# Fitting an antibody Fv to a helix and loop site on a DUF6194 protein

The site on this DUF6194 family protein from Actinomycetes poses a mixed chemical problem. A tryptophan lies among helices with exposed backbone groups, flanked by an acidic loop and a basic one. A binder has to cover nonpolar surface without leaving nearby polar groups buried and unpaired.

Target sequence: MTIVTKNYPGDESSRLERPDMFRVNIPAGKEAFIGWTGHAPGGPAGEDDPSVTDAVIAHPVYGSVGWLAVVNPGKRTGEATRELLRTACQRARARHERRHGA

Starting Fv: VH: QVQLLESGGKLVKPGGSLRLSCAASGFTFIDSRMIWIRQAPGKGLEWISYIINVTSPAIYADSLMGRFTISRDNAKNSLYLQMNSLRTEDTAVYYCARSNGKYDGSSPSRFGIEHWGQGTLVTVSS VL: DIVMTQSPLSLPVTPGEPASISCRSSQSLLRSSKKSRLEWYLQKPGQSPQLLIYLGSTRASGVPDRFSGSGSGTDFTLKISRVEAEDAGVYYCMQSVFNYYTFGGGTKVEIK

Backbone model:
Amino acid sequence: MTIVTKNYPGDESSRLERPDMFRVNIPAGKEAFIGWTGHAPGGPAGEDDPSVTDAVIAHPVYGSVGWLAVVNPGKRTGEATRELLRTACQRARARHERRHGA
Amino acid sequence: QVQLLESGGKLVKPGGSLRLSCAASGFTFIDSRMIWIRQAPGKGLEWISYIINVTSPAIYADSLMGRFTISRDNAKNSLYLQMNSLRTEDTAVYYCARSNGKYDGSSPSRFGIEHWGQGTLVTVSS
Amino acid sequence: DIVMTQSPLSLPVTPGEPASISCRSSQSLLRSSKKSRLEWYLQKPGQSPQLLIYLGSTRASGVPDRFSGSGSGTDFTLKISRVEAEDAGVYYCMQSVFNYYTFGGGTKVEIK
């Protein structure tokens, strides 16, 4: 997972140049991605405006590989964002254990 | 053959609490987005909350945050709404509803509330 | 939050004639797929709501083709080409943008 506070080349559609903007990027896994977006990773182009705040959306660049994004989580998505991050951490820990425990 | 059967609606006093239940059948419950919507007598529809599968948390209408909690029990195919600190303006018919959450390879599949229960009446009055 | 405004509030219609209901959103509902996140529901007297249209113009399964949705962005219309008695009820538009839902205030269609 990552938190970004500015636009990058090829990743500018969230419009992070606006004052006090940041985006939380979440490797959510396929099930959570489908649950929030209604489509599989690598499917149709994103349905949401990537610059919208306080909304769980497909990552504008890495949605193709199952990442979600939230620009400025607020009252509506704060808890959802924390849970998505906790689940992403659990998935990463489980992957690490399979590689080193097998 | 989809069925959504709400229960638990009754008369309660202001400040009280009440838990609504929704028994679901005829579809794959874990694949569905489950939703609560209410309608005050003589008024329009108001969305309350939805919950997607067990790996993702719920979303609530701003006006209801902190008082209502949605939850689901996938082993029992059941949806719940815990309502606390009830007010007279919470008097309404409460609908359990469902959107298909499974992607089937077509255009986005999560844009319709396809099935609605019959509703259960909650009355908040002295 | 997005505000959904419907008009008219009440619409008396003679059977066999067309009907048209307007819905306007305070923000664009358009997506990159060129489809708007706008749905239409009918609540017949004494019944639960039922889905008629989603994605602005796609009819739900089992919905007669006399119902059609049109519009894009902020302005949407539901048309009934020839109203039948069973079409009486309250019609609601709804937006499903940004992980929350907002219903319009409703339009009551009455058969004269």

All structures and effects on binding described here are inferred by computation, and none has been observed. Numbering is sequential along each chain. Binder residues carry the prefix VH or VL, and those without a prefix belong to the target.

Initially, VH Ile52, VH Pro57, VH Ile59 and VL Asn99 surround Trp36. Arginines of CDR-L1 face Glu47 and Asp48, while VH Asp62 and VL Asp1 form salt bridges with Arg76. Each variant is made from, and compared with, the best design so far, called the template.

## Trp36 and the adjoining backbone

The predicted effect of VH T55L is negative, and the template is unchanged. VH Thr55, in CDR-H2, only grazes Glu83 and Thr87. Leucine adds bulk and removes a hydroxyl, which may suit this polar edge poorly, but the variant has no reliable bound model to confirm this.

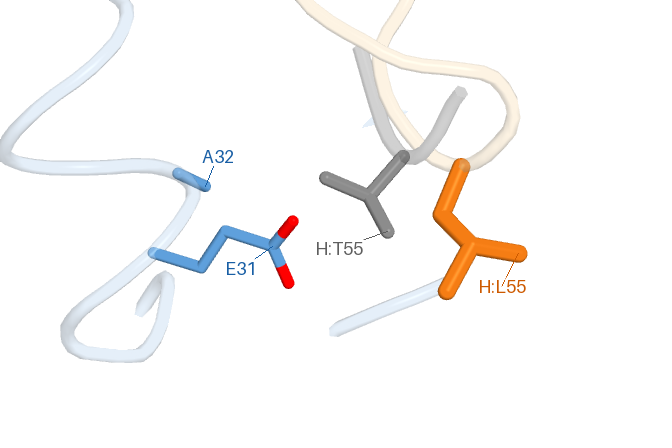
VH T55L near Glu31 and Ala32, with the old side chain in gray, the new one in orange and target residues in blue. Only one of the repeated predictions is pictured each time, with dashes for its possible hydrogen bonds; only those that persist from model to model count as bonds in the text.

VH Y50R + VL N99D has a strongly negative predicted effect. VH Tyr50 lies at the edge of Trp36, whereas VL Asn99, in CDR-L3, rests against Trp36, Ala55 and Val56 and hydrogen bonds to the Val56 backbone. The variant cannot be placed with confidence. Burying either new charge could be costly, and aspartate also lacks the amide's hydrogen bond donor.

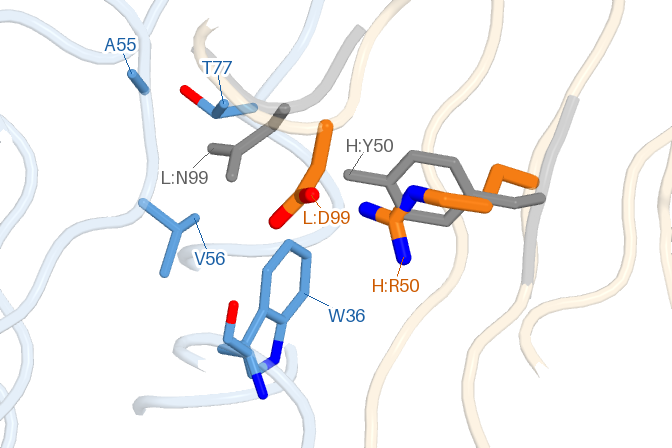
VH Y50R + VL N99D with Trp36, Ala55, Val56 and Thr77.

For VH Y103F + VH F111P, both in CDR-H3, the predicted effect is neutral, so the template stays. VH Tyr103 lies against His39 and Ala40, while its replacement only brushes Ile34. Proline gives up the marginal contact of VH Phe111 with Glu47. Neither original contact appears essential in this template.

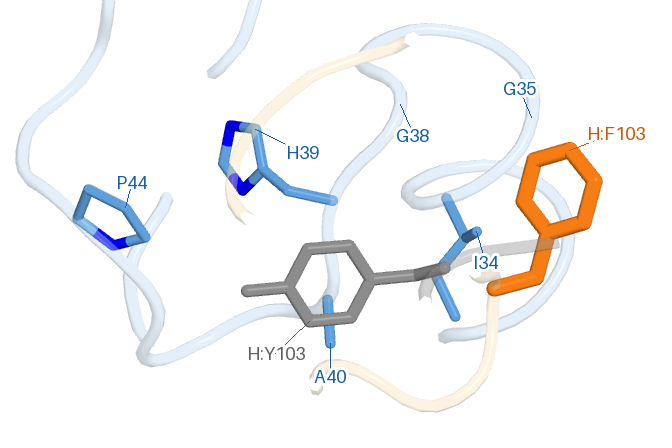
VH Y103F with Ile34, Gly38, His39 and Ala40.

With VH P57A + VH S106D the predicted effect is positive, and this variant becomes the template. VH Ala57 keeps the proline's contacts with Trp36 and Ala80 but releases Glu83. VH position 106 has no persistent contact before or after. Elsewhere, VH Phe111 now meets Thr37 and Gly38, suggesting that the loops settle differently, although neither mutation can be credited alone.

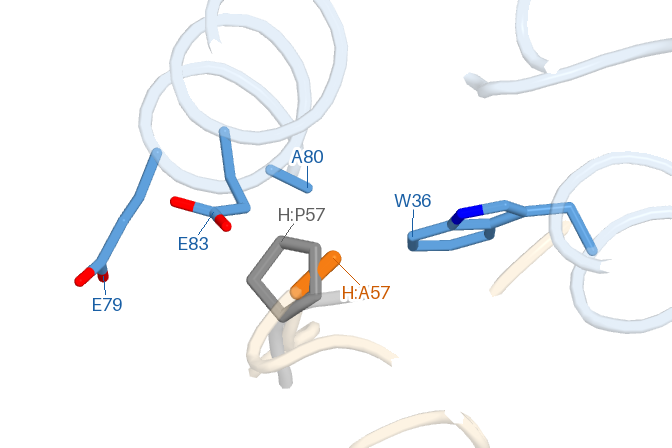
VH P57A with Trp36, Glu79, Ala80 and Glu83.

VH S32Y + VH G101I is neutral in predicted effect and is not retained. VH position 32, in CDR-H1, remains without a lasting contact. VH Ile101 reaches Gly38, where glycine had only skimmed Ile34. That gain may be offset as VH Arg110 loses Gly38, VH Phe111 loses Thr37 and VH Ile59 loses Thr77.

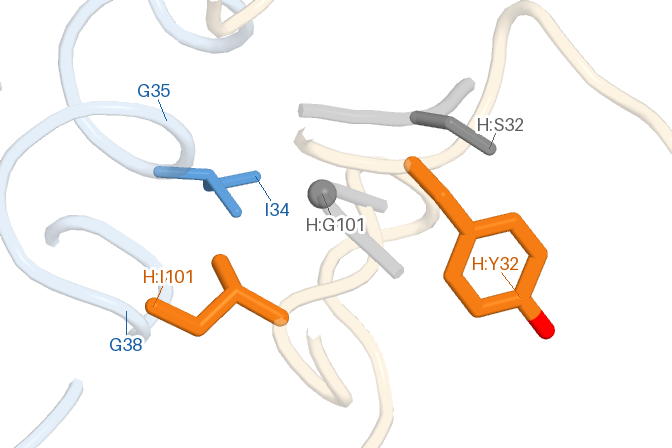
VH S32Y + VH G101I with Ile34, Gly35 and Gly38.

The single mutation VH R33F gives a strongly negative predicted effect. VH Arg33, in CDR-H1, hydrogen bonds to the backbone of Gly35 near the end of a helix, where carbonyls are commonly free to accept donors. Phenylalanine cannot supply that bond, a plausible reason why no dependable complex emerges.

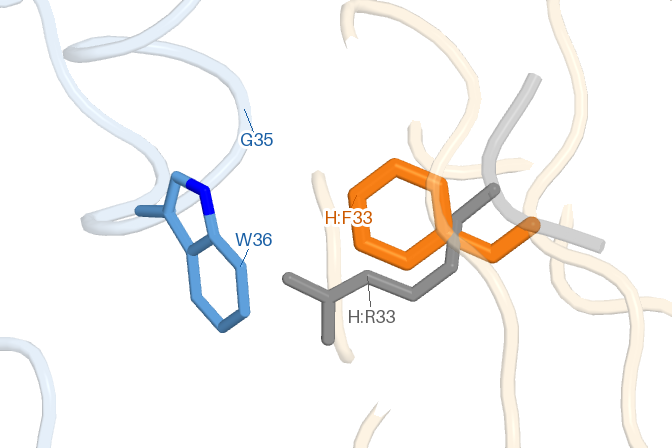
VH R33F beside Gly35 and Trp36.

## The VL contacts and the Arg76 flank

The predicted effect of VL R31Y + VL N99P is strongly negative. VL Arg31, in CDR-L1, forms salt bridges with Glu47 and Asp48 and hydrogen bonds to the Glu47 backbone. Tyrosine removes its charge, while proline removes the amide of VL Asn99 beside Val56 and constrains CDR-L3. The bound arrangement is uncertain, and the two changes cannot be separated.

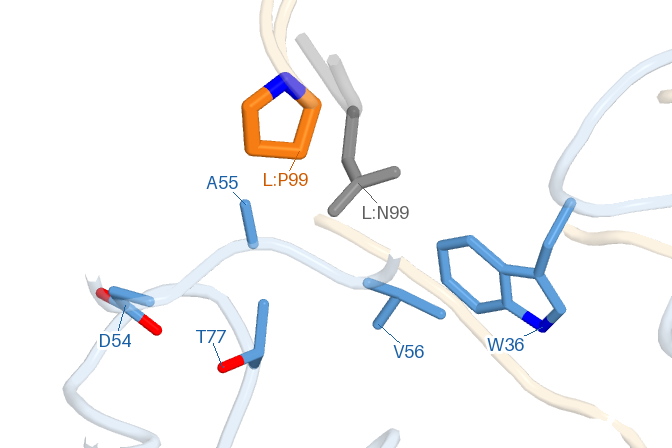
VL N99P with Trp36, Asp54, Ala55 and Val56.

VH I59H + VH R110M produces a large negative predicted effect. In the template, VH Ile59 sits against Trp36, Arg76 and Thr77, and VH Arg110 contacts Ile34 and Gly38 while hydrogen bonding to the Ile34 backbone. No trustworthy complex results. A polar ring in place of isoleucine, the loss of arginine's donors, or both could be responsible.

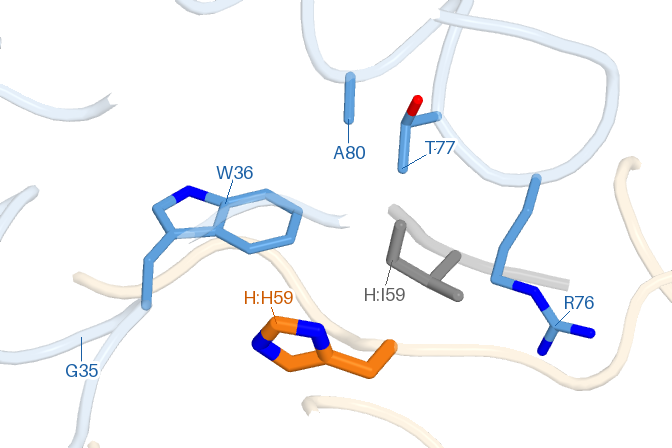
VH I59H with Trp36, Arg76, Thr77 and Ala80.

For VL F98S + VL N99L, the predicted effect is strongly negative. Serine removes the ring that covers Val52, and leucine, though close to asparagine in size, has no side chain group to bond with the Val56 backbone. These losses probably loosen CDR-L3, but the model is too uncertain to show new contacts.

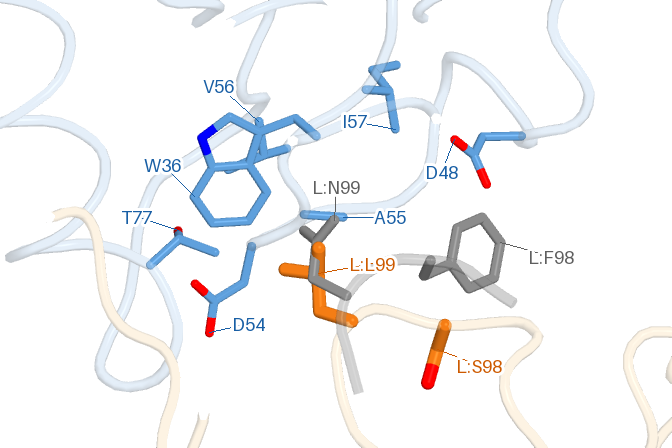
VL F98S + VL N99L with Trp36, Asp48, Ala55 and Val56.

VH I59D alone has a strongly negative predicted effect, with no well-defined binding mode. Nearby Arg76 might seem to invite an acid, but the isoleucine also covers Trp36 and Thr77. The cost of stripping water from a carboxylate there probably outweighs any attraction.

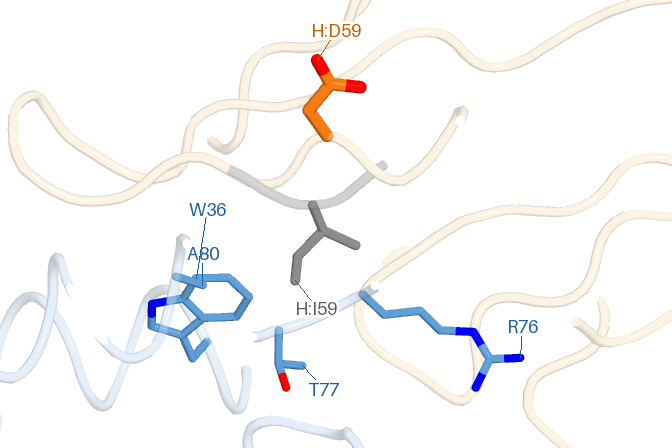
VH I59D among Trp36, Arg76, Thr77 and Ala80.

With VH S56I + VL Y100D, the predicted effect is negative. VH position 56 stays on the fringe of Glu83. VL Asp100 preserves the tyrosine's contact with Arg76 and adds a salt bridge, while VL Arg31 loses its packing against Glu47. Since Arg76 already has acidic partners in the starting design, another may be worth less than the aromatic ring.

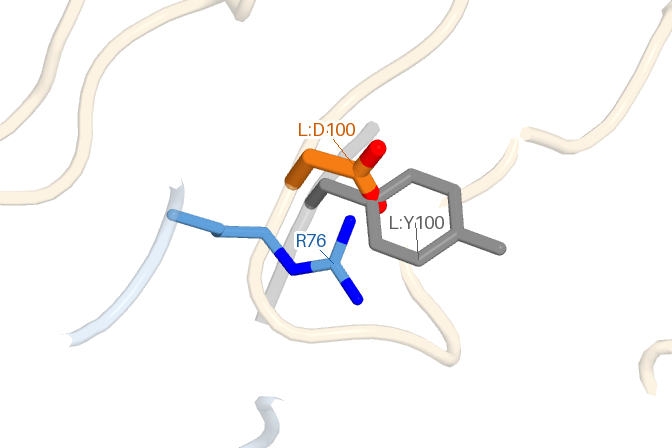
VL Y100D beside Arg76.

VH Y50H + VH F111D is negative in predicted effect. Neither new residue holds a contact, so the light touch of VH Tyr50 on Trp36 and the fit of VH Phe111 against Thr37 and Gly38 disappear. VL Asn99 also loses its hydrogen bond and packing with Val56. New contacts elsewhere, with Glu79, Lys75 and Ala55, apparently do not compensate.

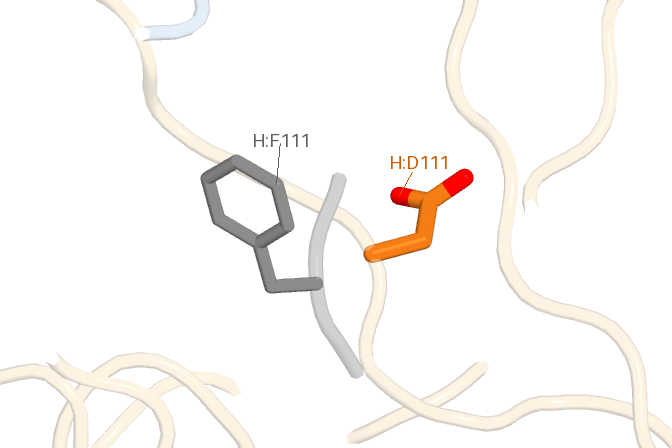
VH F111D, with the old binder superimposed on the new pose.

The predicted effect of VH I59L + VL S32G is neutral, and the template is kept. Leucine still covers Trp36 and Arg76, though not Thr77, suggesting that aliphatic character matters more here than exact shape. VL Ser32 only skirts Pro44, Ala45 and Glu47, so glycine, which stays near Glu47, sacrifices little.

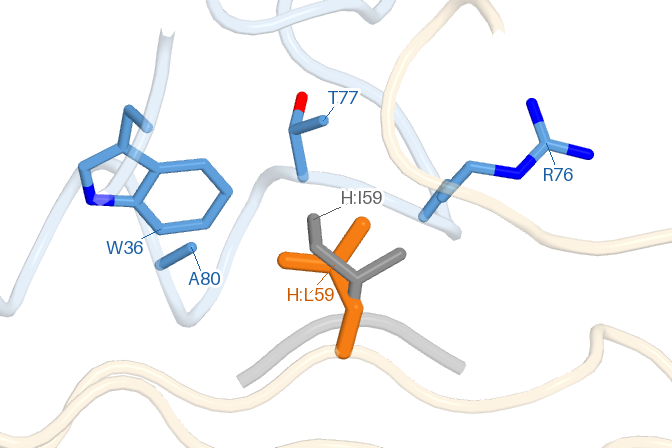
VH I59L with Trp36, Arg76, Thr77 and Ala80.

VH A57Y + VL R31D carries a large negative predicted effect. Tyrosine may crowd the space where VH Ala57 meets Trp36 and Ala80, and aspartate puts a like charge where VL Arg31 pairs with Glu47 and Asp48. Without a credible model of the complex, either explanation remains open.

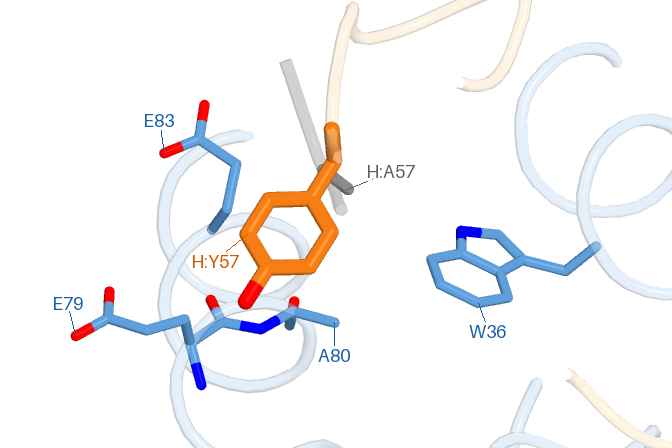
VH A57Y with Trp36, Glu79, Ala80 and Glu83.

## The target loop from Gly38 to Asp49

For VH S109G + VL R31L, the predicted effect is strongly positive, and both mutations enter the template. VH Ser109 has no stable contact, but glycine forms a main chain hydrogen bond with the Gly38 backbone, perhaps through its greater conformational freedom. VH Tyr103 replaces VH Arg110 against Gly38. VL Leu31 still lies on Glu47, without the arginine's salt bridges or hydrogen bond. Those interactions are thus dispensable in this pairing, although the share of the gain due to each mutation is unknown.

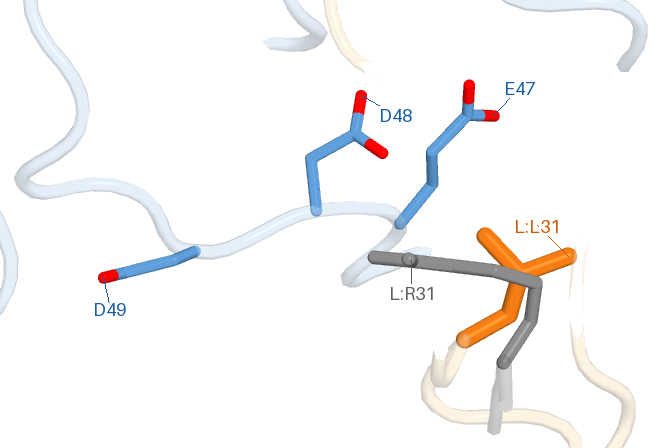
VL R31L with Glu47, Asp48 and Asp49.

A negative predicted effect follows from VH F111M + VL L30D. Methionine fails to keep the ring's contacts with Thr37 and Gly38, and VH Tyr103 also leaves Gly38. VL Asp30 loses the leucine's faint contact with Asp48 and may be repelled by the acidic loop. Either change could account for the decline.

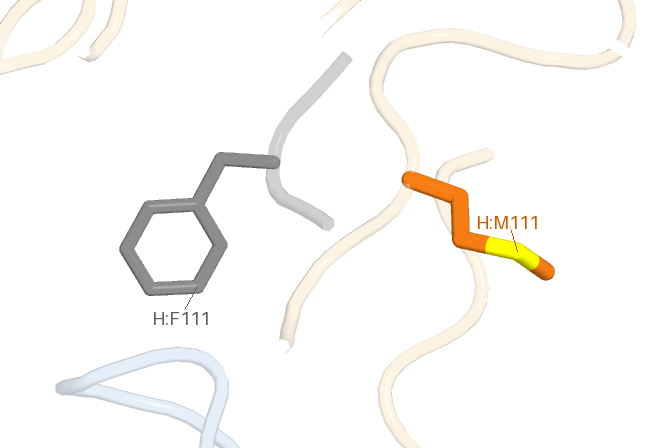
VH F111M, with the old binder overlaid on the new pose.

VH R33Q + VH T55S has a strongly negative predicted effect. The shorter glutamine remains near Gly35 but loses the backbone hydrogen bond. Serine retains only Glu83 from the threonine's glancing contacts with Ala32, Trp36, Glu83 and Leu84. VH Ser56 gains a hydrogen bond to Glu83, while VH Tyr103 leaves His39 and Ala40. Read alongside VH R33F, the result points to the lost arginine as the likelier cause.

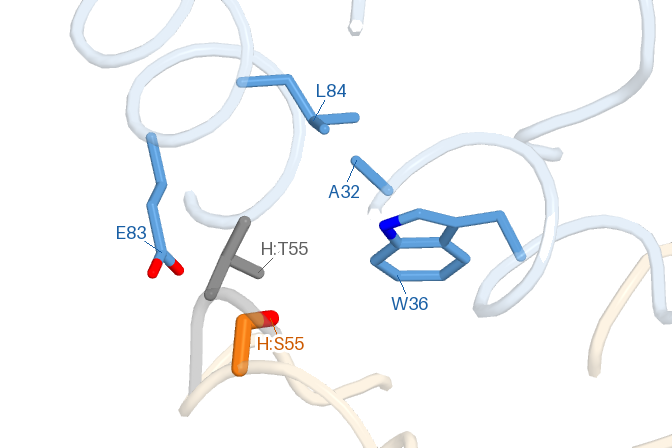
VH T55S with Ala32, Trp36, Glu83 and Leu84.

The predicted effect of VL S33N is positive, and the mutation is kept. Serine makes no consistent contact, whereas asparagine reaches Gly46. VL Leu31 also meets Gly46, and VL Ser32 gains a hydrogen bond to the Glu47 backbone. VH Arg110 returns to Gly38 as VH Tyr103 gives up packing there and on His39 and Ala40. The benefit plausibly comes from a closer fit of CDR-L1 along the target loop.

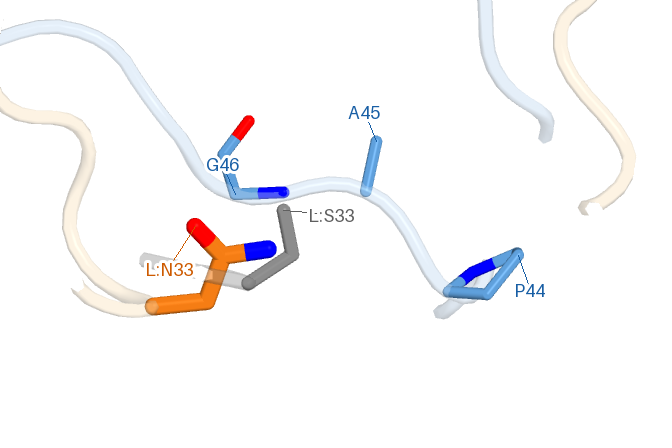
VL S33N with Pro44, Ala45 and Gly46.

## The interface as a whole

The best design combines VH P57A + VH S106D + VH S109G + VL R31L + VL S33N. Its predicted binding is far better than that of the starting Fv, and its interface is modelled with confidence.

Final Fv: VH: QVQLLESGGKLVKPGGSLRLSCAASGFTFIDSRMIWIRQAPGKGLEWISYIINVTSAAIYADSLMGRFTISRDNAKNSLYLQMNSLRTEDTAVYYCARSNGKYDGDSPGRFGIEHWGQGTLVTVSS VL: DIVMTQSPLSLPVTPGEPASISCRSSQSLLLSNKKSRLEWYLQKPGQSPQLLIYLGSTRASGVPDRFSGSGSGTDFTLKISRVEAEDAGVYYCMQSVFNYYTFGGGTKVEIK

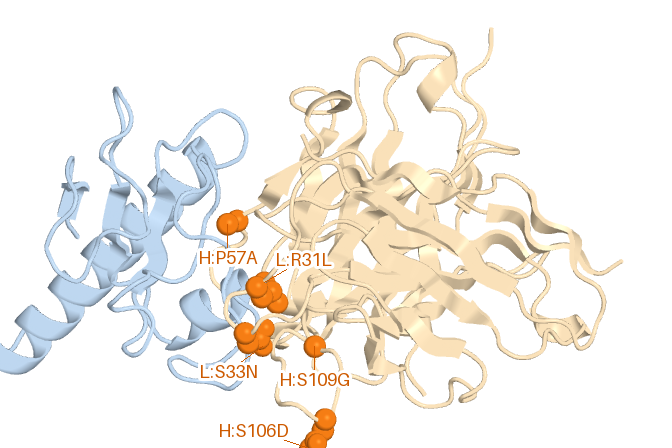
The final complex, with the target in pale blue, the binder in pale orange and side chains that differ from the start as orange spheres.

Around Trp36, the predictions favor compact nonpolar side chains: isoleucine or leucine at VH 59 and a small residue such as alanine at VH 57, beside the untested VH Ile52. They also favor polar partners for the target backbone. The clearest is VH Arg33, which bonds to Gly35 and Trp36 in the final model. VL Asn99 appears to serve Val56 similarly, although its replacements all come with a second mutation.

Along the loop from Gly38 to Asp49, the predictions favor close fit and backbone hydrogen bonds, with asparagine at VL 33 and the pairing of VH Gly109 with VL Leu31. Phenylalanine seems preferable at VH 111 once it engages this loop. Salt bridges persist from VL Arg37 to Asp48 and from VH Asp62 and VL Asp1 to Arg76, but an additional one does not guarantee a predicted gain.

The models argue most directly against an acid at VH 59, leucine at VH 55 and loss of the arginine at VH 33. On the weaker evidence of paired mutations, they also discourage replacing VL Asn99, adding bulk at VH 57 and placing acids in CDR-L1 opposite Glu47 and Asp48.